Q: What is the target, and where does the binder sit on it?

A: The target is SarZ, a helix-turn-helix transcriptional regulator from Flavobacteriaceae. The site centres on one helix, with a nearby strand and loops at its edges, and the binder is a 72-residue minibinder. Every structure and every effect on binding described here comes from computational prediction, not measurement.

Q: Here is the target sequence: MQDALLTYGELGLGSRLKRLSDLMMREIHVVYDTCNIEFDPYLFPVFNIIIEHQQVTTTTIQEALQYTQPAITQAIKKLSSKKLISHKVDKQDKRKKLFQLTKKGIALHHELIPLWQIIDQQVKWLTEGSANSLTSHLNFFENQLQKKSLSNRILEEYSKLKKQNENN

And here is the starting binder: MSVSERVIEMSKLLGEKGQERFARAMRENGVRDPIVAAAARALIASGEDDEEDEEEDQALIEFMIKKLKRAQ

The predicted pose of the binder on its target:
């Protein structure tokens, strides 16, 4: 037995999901490197929101992805440093920046589209199970967490345990 | 689609001044792609002007030159 995370069951789920995510990002990066495409796969969600909205504030990006503000700021800095996006001042609110793709960003996006279609197809095939797909299981899990947070579920049970021990 | 065909599509994002800079950059970097060169010349001759962002044009030109050099 060489993979301890498999033996931890659901207690290790967070660690296992992180490990799998990092593996996928490394493999996609190998694909980009092989195709001579310079793009960090961790930047895909922010890049794609800017593509979809054409002009967008950081607030809209944060709301769409439910990422932390520092994570959004870091992604924007990386995309800007690669000259894939630029910004303008919002004419309606001069305190806000509107981000958009540069000409280089548009060119890179066009090159990424066929690879993104293949990646989507391959991961879909890899995640389709006999009963339910991985995405179906993630949707269910996320929906349950939206109804009642994981911390609340755990702390309520722990509080019951502590009361039982106090009464005994 | 070939590298040359993809670069021609990218180059259409440039205006006349950007096309001239791209053509010069190809010569300066030893990039010899007759199909791309012919396309750049045709776009320059069309005389289409747009509002130039020199920094964005340069970033795209560098991106295209790199792809053509790797294909050589």
């Amino acid at each position: 037995m060489q993979d301890a995370l498999l033996t931890y069951g659901e207690l290790g789920l967070g660690s296992r999901l992180k490990r799998l995510s990092d593996l996928m990002m490394r493999e996609i990066h190998v694909v980009y490197d092989t195709c001579n495409i310079e793009f960090d796969p961790y930047l895909f969600p922010v890049f794609n929101i800017i593509i979809e909205h054409q002009q967008v504030t950081t607030t809209t990006i944060q709301e769409a992805l439910q990422y932390t503000q520092p994570a959004i700021t870091q992604a924007i800095k990386k995309l800007s440093s690669k000259k894939l996006i630029s910004h303008k001042v919002d004419k309606q609110d001069k305190r806000k920046k509107l981000f958009q793709l540069t000409k280089k960003g548009i060119a890179l996006h066009h090159e990424l589209i066929p690879l993104w279609q293949i990646i989507d197809q391959q991961v879909k095939w890899l995640t389709e199970g006999s009963a339910n797909s991985l995405t179906s299981h993630l949707n269910f899990f996320e929906n349950q967490l939206q109804k009642k947070s994981l911390s609340n579920r755990i702390l309520e049970e722990y509080s019951k345990l502590k009361k039982q021990n106090e009464n005994n | 689609m070939s590298v040359s065909e993809r670069v021609i599509e990218m180059s259409k994002l440039l205006g006349e001044k950007g096309q001239e800079r791209f053509a010069r950059a190809m010569r300066e970097n030893g990039v010899r792609d007759p199909i791309v060169a012919a396309a750049a010349r045709a776009l320059i001759a069309s005389g289409e002007d747009d509002e130039e962002d020199e920094e964005e044009d340069q970033a795209l030109i560098e991106f295209m030159i790199k792809k053509l050099k790797r294909a050589q």

Which residues make up the site, and how are the mutants compared?

A: The target helix presents Lys103, Lys104, Ile106, Ala107, Leu108, His110 and Glu111. Ser86 lies in the strand, and Asn36, Glu38, Lys83 and Thr102 lie in loops. Each mutant carries a change to the binder and is compared with the parent, meaning the best design so far.

Q: In what direction, if any, would p.Leu60Tyr move binding to the target?

A: Sharply downward, by prediction. Leu60, in the binder's fourth helix, rests against target Lys103, whose long hydrocarbon stem offers a nonpolar surface. With tyrosine there, the binder cannot be placed reliably on the target. The larger, rigid ring may not fit where leucine does. The starting design remains the parent.

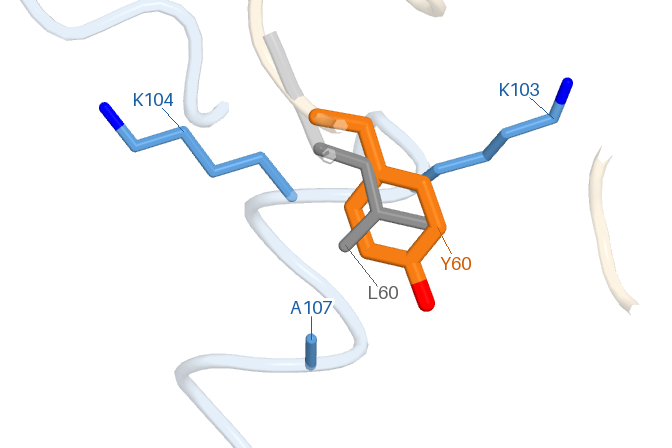
The p.Leu60Tyr change, with the old side chain in gray, the new one in orange, and target Lys103, Lys104 and Ala107 in blue. Here and below, any dashes link polar atoms that lie close in one sampled model; the text follows the consensus of the predictions, so the two can differ.

Q: Does the p.Arg41Glu mutant hold on to the target more tightly?

A: Seemingly not; its predicted grip stays similar. Position 41, in the binder's third helix, makes no lasting contact with the target as either residue, which probably explains why reversing its charge matters so little. Binder Glu56 newly leans on target Lys103, without evident benefit, and the change is not kept.

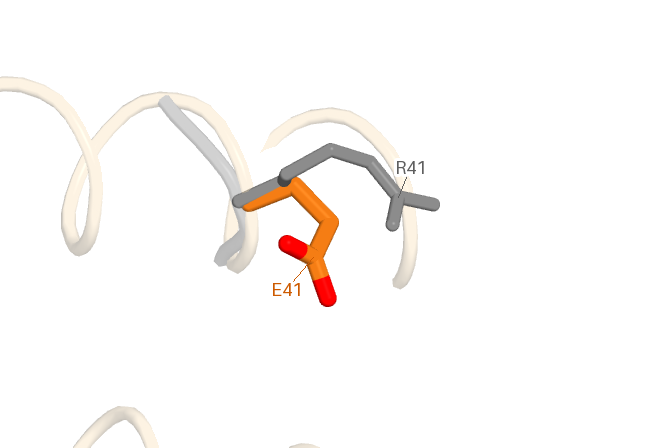
The p.Arg41Glu change, with no target residue near enough to draw.

Q: Does p.Leu14Ser hurt or help binding?

A: It is predicted to hurt badly, so the parent stands. Leu14 sits in a binder loop and only grazes target Lys103, yet the serine mutant has no dependable bound arrangement. So faint a contact hardly explains the loss. Perhaps leucine's nonpolar bulk helps hold the binder itself in shape.

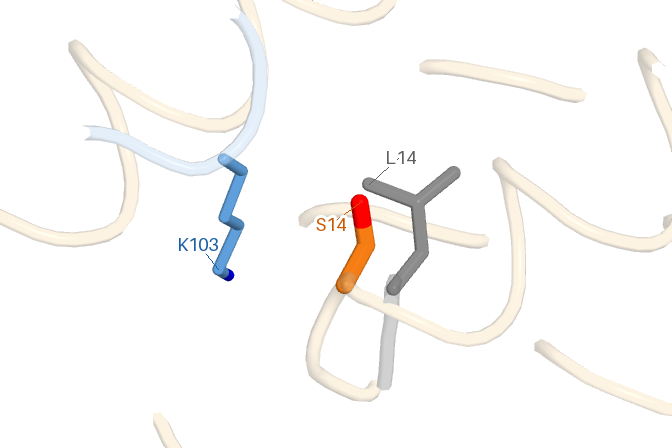
The p.Leu14Ser change beside target Lys103.

Q: Which way, if at all, would p.Glu56Met shift binding?

A: Downward, as computed. Glu56, in the binder's fourth helix, lies against target Thr102 and hydrogen-bonds to target Ser86 and the backbone of Lys103. Methionine has similar reach but is a poor hydrogen-bond partner, and it keeps none of these contacts. This edge of the site seems to suit a polar tip, and Glu56 stays.

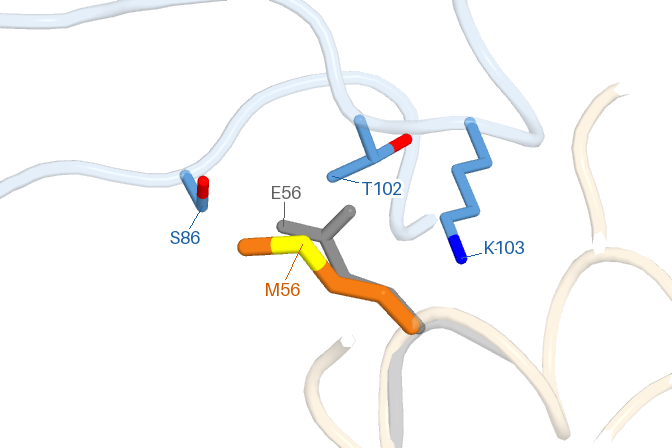
The p.Glu56Met change with target Ser86, Thr102 and Lys103.

Q: Does p.Arg70Lys give a tighter hold?

A: Apparently not; the modelled hold is much the same. Arg70, near the end of the binder's fourth helix, both touches and hydrogen-bonds to target Asn36. Lysine stays in touch but loses the hydrogen bond, suggesting that this bond contributes little. The parent is unchanged.

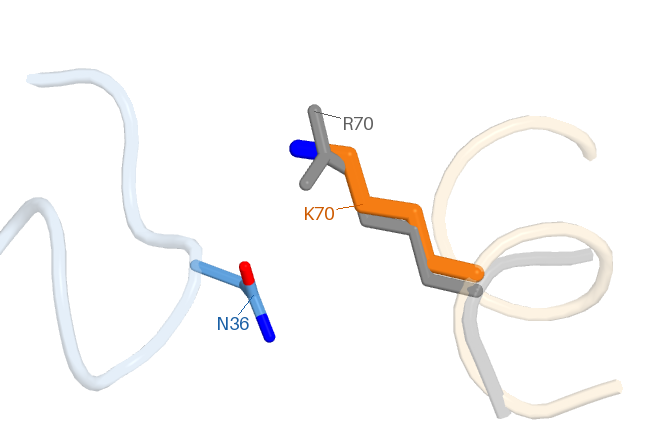
The p.Arg70Lys change next to target Asn36.

Q: Say whether p.Asp50Tyr hurts or helps binding.

A: Neither, according to the prediction. At this binder loop position, neither aspartate nor tyrosine settles against the target. Elsewhere, binder Glu51 gains a backbone hydrogen bond to target Lys103, and binder Glu56 closes against the same lysine. These additions bring no clear advantage, so the change is left behind.

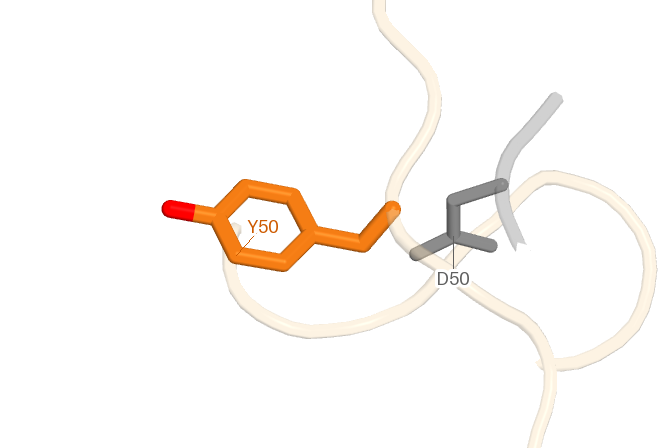
The p.Asp50Tyr change, with the parent overlaid on the mutant's pose and no target residue close enough to show.

Q: In what direction, if any, would p.Glu56Thr move binding?

A: Predicted binding goes down. Threonine still meets target Thr102, but glutamate's hydrogen bonds to target Ser86 and the Lys103 backbone disappear. A new contact between binder Leu60 and target Lys104 does not make up the difference. Polarity alone seems insufficient here, perhaps because threonine is short, branched and uncharged. The parent keeps glutamate.

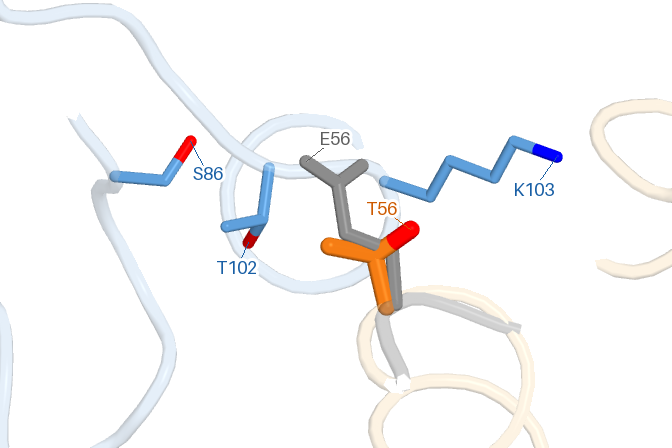
The p.Glu56Thr change with target Ser86, Thr102 and Lys103.

Q: Does the p.Ala59Arg mutant grip the target more firmly?

A: Seemingly not; its computed grip loosens. Ala59, in the binder's fourth helix, nestles against target Lys83 and Lys104, whereas arginine meets only Lys83. Binder Glu56 also loses its hydrogen bond to target Ser86 while gaining contact with Lys103. A long, positive side chain is plausibly a poor match for two lysines, through crowding, repulsion or both. Alanine is retained.

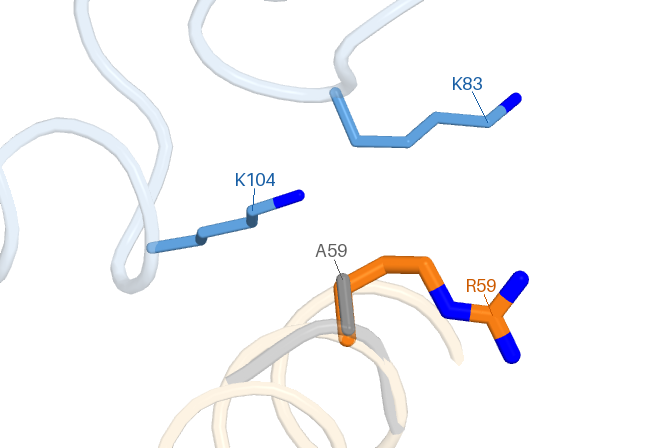
The p.Ala59Arg change beside target Lys83 and Lys104.

Q: Is p.Lys66Asn a help or a hindrance to binding?

A: Neither, as modelled. Lys66, in the binder's fourth helix, forms a salt bridge with target Glu38, and the shorter, neutral asparagine has no persistent partner on the target. Salt bridges at the rim of an interface often add little because water competes for both charges, which may be the case here. The parent stays as it is.

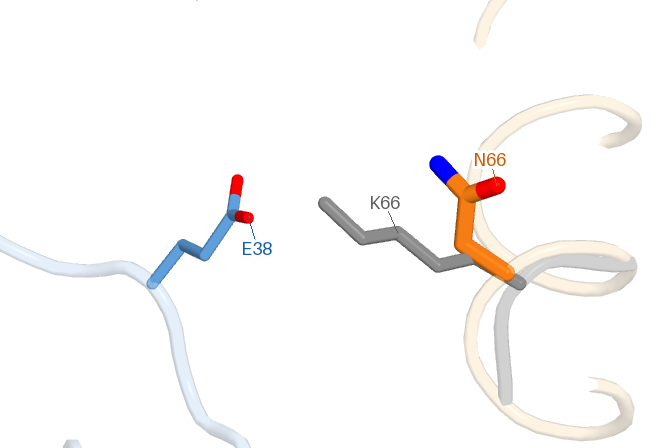
The p.Lys66Asn change near target Glu38.

Q: Which way, if at all, would p.Met10Tyr move binding?

A: Upward, by prediction. Met10, in the binder's first helix, lies against target Ala107 and Glu111. Tyrosine preserves those contacts, extends to target His110, and hydrogen-bonds to both His110 and Glu111. Binder Arg6 also settles against Glu111, already its salt-bridge partner. A ring tipped with a hydroxyl seems well suited to this patch, where a small nonpolar residue adjoins polar ones. This mutant becomes the parent.

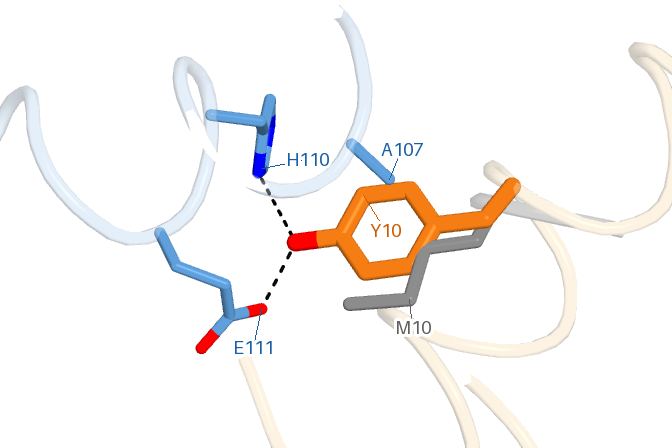
The p.Met10Tyr change with target Ala107, His110 and Glu111.

Q: On that parent, does p.Leu60Gln tighten the hold?

A: Seemingly not; the predicted hold loosens greatly. Binder Leu60 lies along target Lys103 in the parent, while the glutamine mutant yields no trustworthy placement. Glutamine is fairly close to leucine in size but has a polar end, which suggests that nonpolar character matters here as well as fit. Leucine stays.

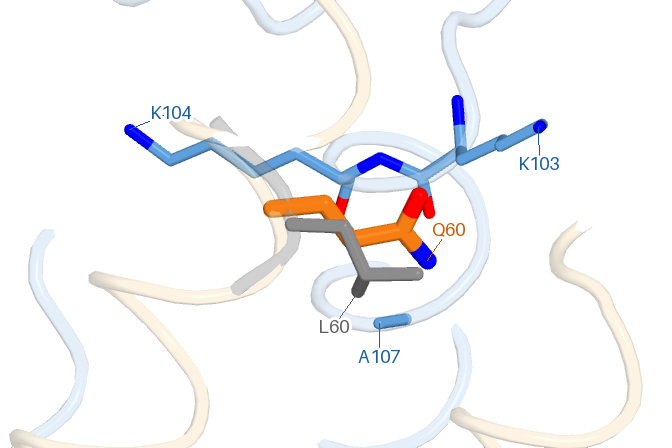
The p.Leu60Gln mutant overlaid on the parent's pose, with target Lys103, Lys104 and Ala107.

Q: Does p.Glu56Asp hurt or help binding?

A: Neither is expected. In the current parent, binder Glu56 touches target Thr102 and hydrogen-bonds to the Lys103 backbone. Aspartate does both and also rests against Lys103. Since methionine and threonine each lose that backbone bond and fare worse, the carboxylate appears more important than its exact reach. The parent continues with glutamate.

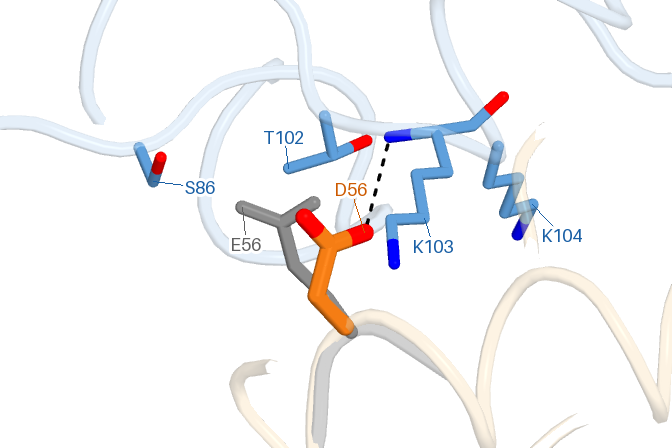
The p.Glu56Asp change with target Ser86, Thr102, Lys103 and Lys104.

Q: In what direction, if any, would p.Ser4Asp move binding?

A: Steeply downward in the prediction, so it is not carried forward. Position 4, early in the binder's first helix, has no consistent contact with the target as serine or aspartate. The contacts do not explain this result.

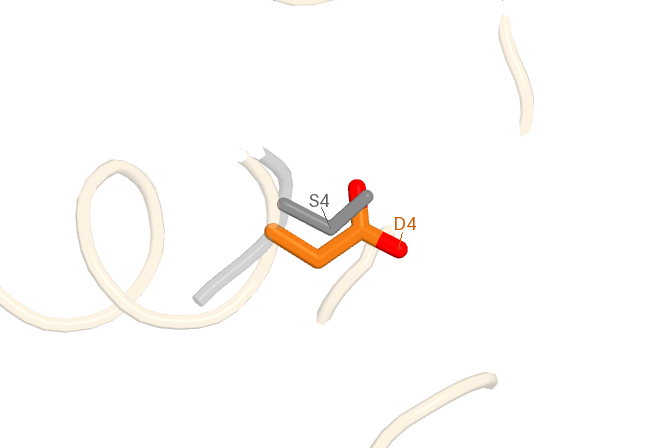
The p.Ser4Asp change, with no target residue within drawing distance.

Q: Does the p.Leu14Glu mutant hold on more tightly?

A: Apparently not; its modelled grip is far weaker. The binder's loop leucine only brushes target Lys103, but with glutamate no convincing complex emerges, despite the opposite charge nearby. A small polar residue and a longer charged one both fare badly, consistent with a structural role for leucine. The parent keeps it.

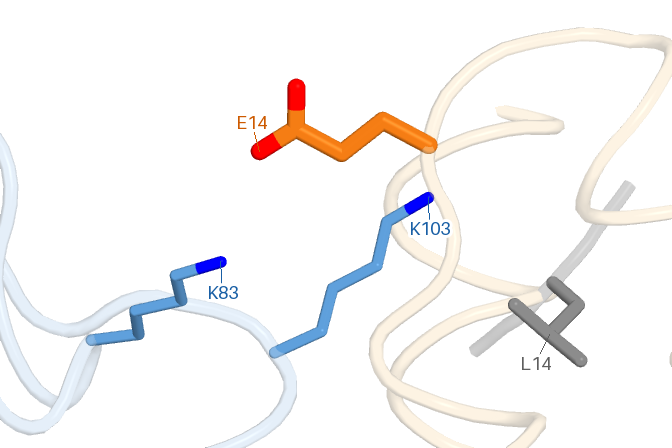
The p.Leu14Glu mutant overlaid on the parent's pose, with target Lys83 and Lys103.

Q: Say whether p.Lys67Tyr hurts or helps binding.

A: It hurts predicted binding a great deal. Lys67, in the binder's fourth helix, lies against target Glu111 and forms a salt bridge with it. Tyrosine still touches Glu111 and offers a hydrogen bond, but the charge pairing is gone. Either the positive charge matters or the ring is hard to accommodate, and this mutant cannot separate the two. Lysine is retained.

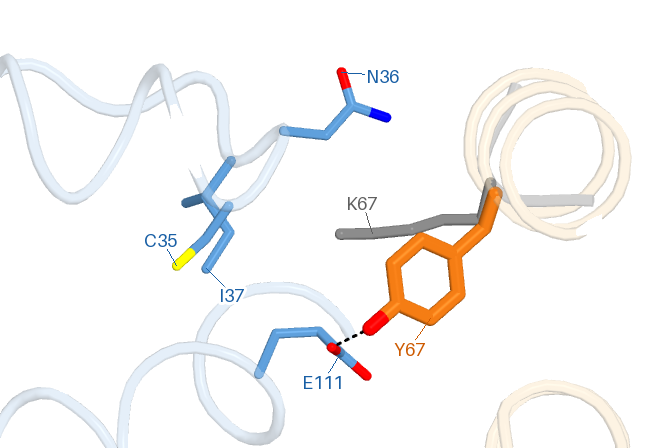
The p.Lys67Tyr change with target Cys35, Asn36, Ile37 and Glu111.

Q: Which way, if at all, would p.Leu60Glu shift binding?

A: Far downward, as computed, and the parent stands. Glutamate might seem a natural partner for target Lys103, but once it replaces the leucine lying against that residue, the binder's position becomes uncertain. Together with tyrosine and glutamine, this suggests that the spot calls for a compact hydrocarbon side chain.

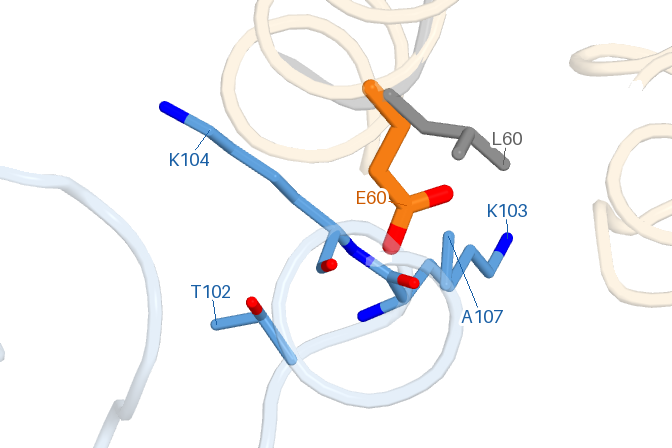
The p.Leu60Glu mutant overlaid on the parent's pose, with target Thr102, Lys103, Lys104 and Ala107.

Q: Does the p.Asp49Ser mutant hold on to the target more tightly?

A: Seemingly yes; its predicted grip tightens, and it becomes the parent. Neither residue at this binder loop position engages the target in a sustained way. Nearby, binder Glu51 gains a backbone hydrogen bond to target Lys103, and binder Glu56 comes to rest against that lysine. Removing a charge from this very acidic stretch may let the loop settle differently. However, the same contacts appear with p.Asp50Tyr without a gain, so they do not fully explain the result.

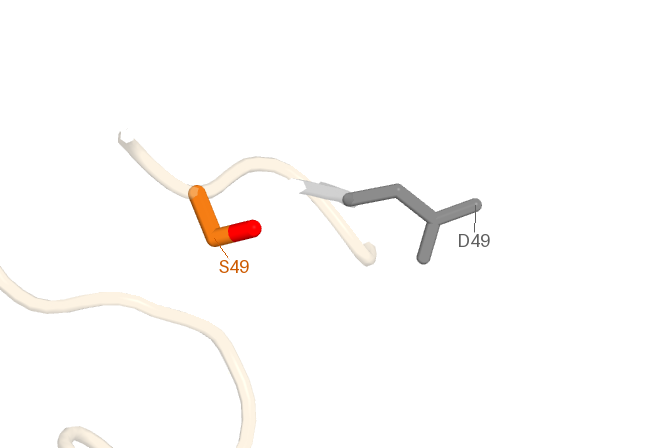
The p.Asp49Ser change, with the earlier binder overlaid on the new pose and no target residue close enough to show.

Q: Which design comes out best overall?

A: The p.Met10Tyr/p.Asp49Ser mutant. It is predicted to bind far better than the starting design, and its interface is modelled with confidence. Its Tyr10 still touches target His110, though here it hydrogen-bonds only to Glu111.

Its sequence is: MSVSERVIEYSKLLGEKGQERFARAMRENGVRDPIVAAAARALIASGESDEEDEEEDQALIEFMIKKLKRAQ

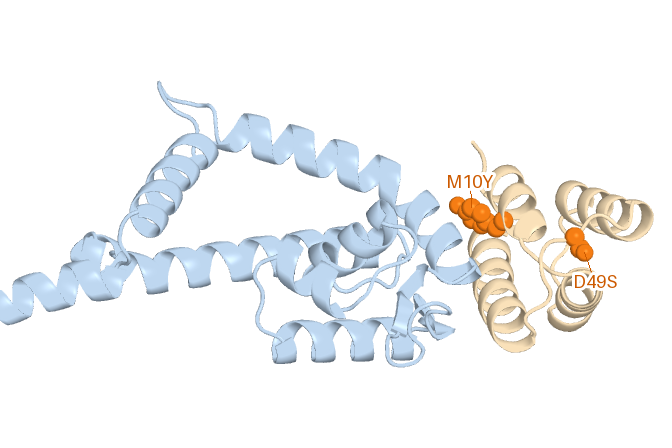
The whole final complex, with the target in pale blue, the binder in pale orange, and binder Tyr10 and Ser49 as orange spheres.

Q: What does this target want from a binder?

A: The predictions favor a binder that covers the target helix from Lys103 to Glu111. At the Lys103 end, they favor leucine at binder position 60, a carboxylate at 56, and small alanine over arginine at 59. At the Glu111 end, they favor tyrosine at binder position 10, for its ring and hydroxyl, and positively charged lysine at 67. Binder Arg6, Leu13, Asp57 and Phe63 also line the modelled interface, but no mutant tests them.

Away from the main contacts, the predictions favor leucine at binder position 14 and serine over aspartate at 4 and 49, for less certain reasons. They tolerate the changes tried at 41, 50, 66 and 70. What they disfavor most is a polar, charged or bulky aromatic replacement for Leu60, a polar or charged replacement for Leu14, tyrosine at 67 and aspartate at 4.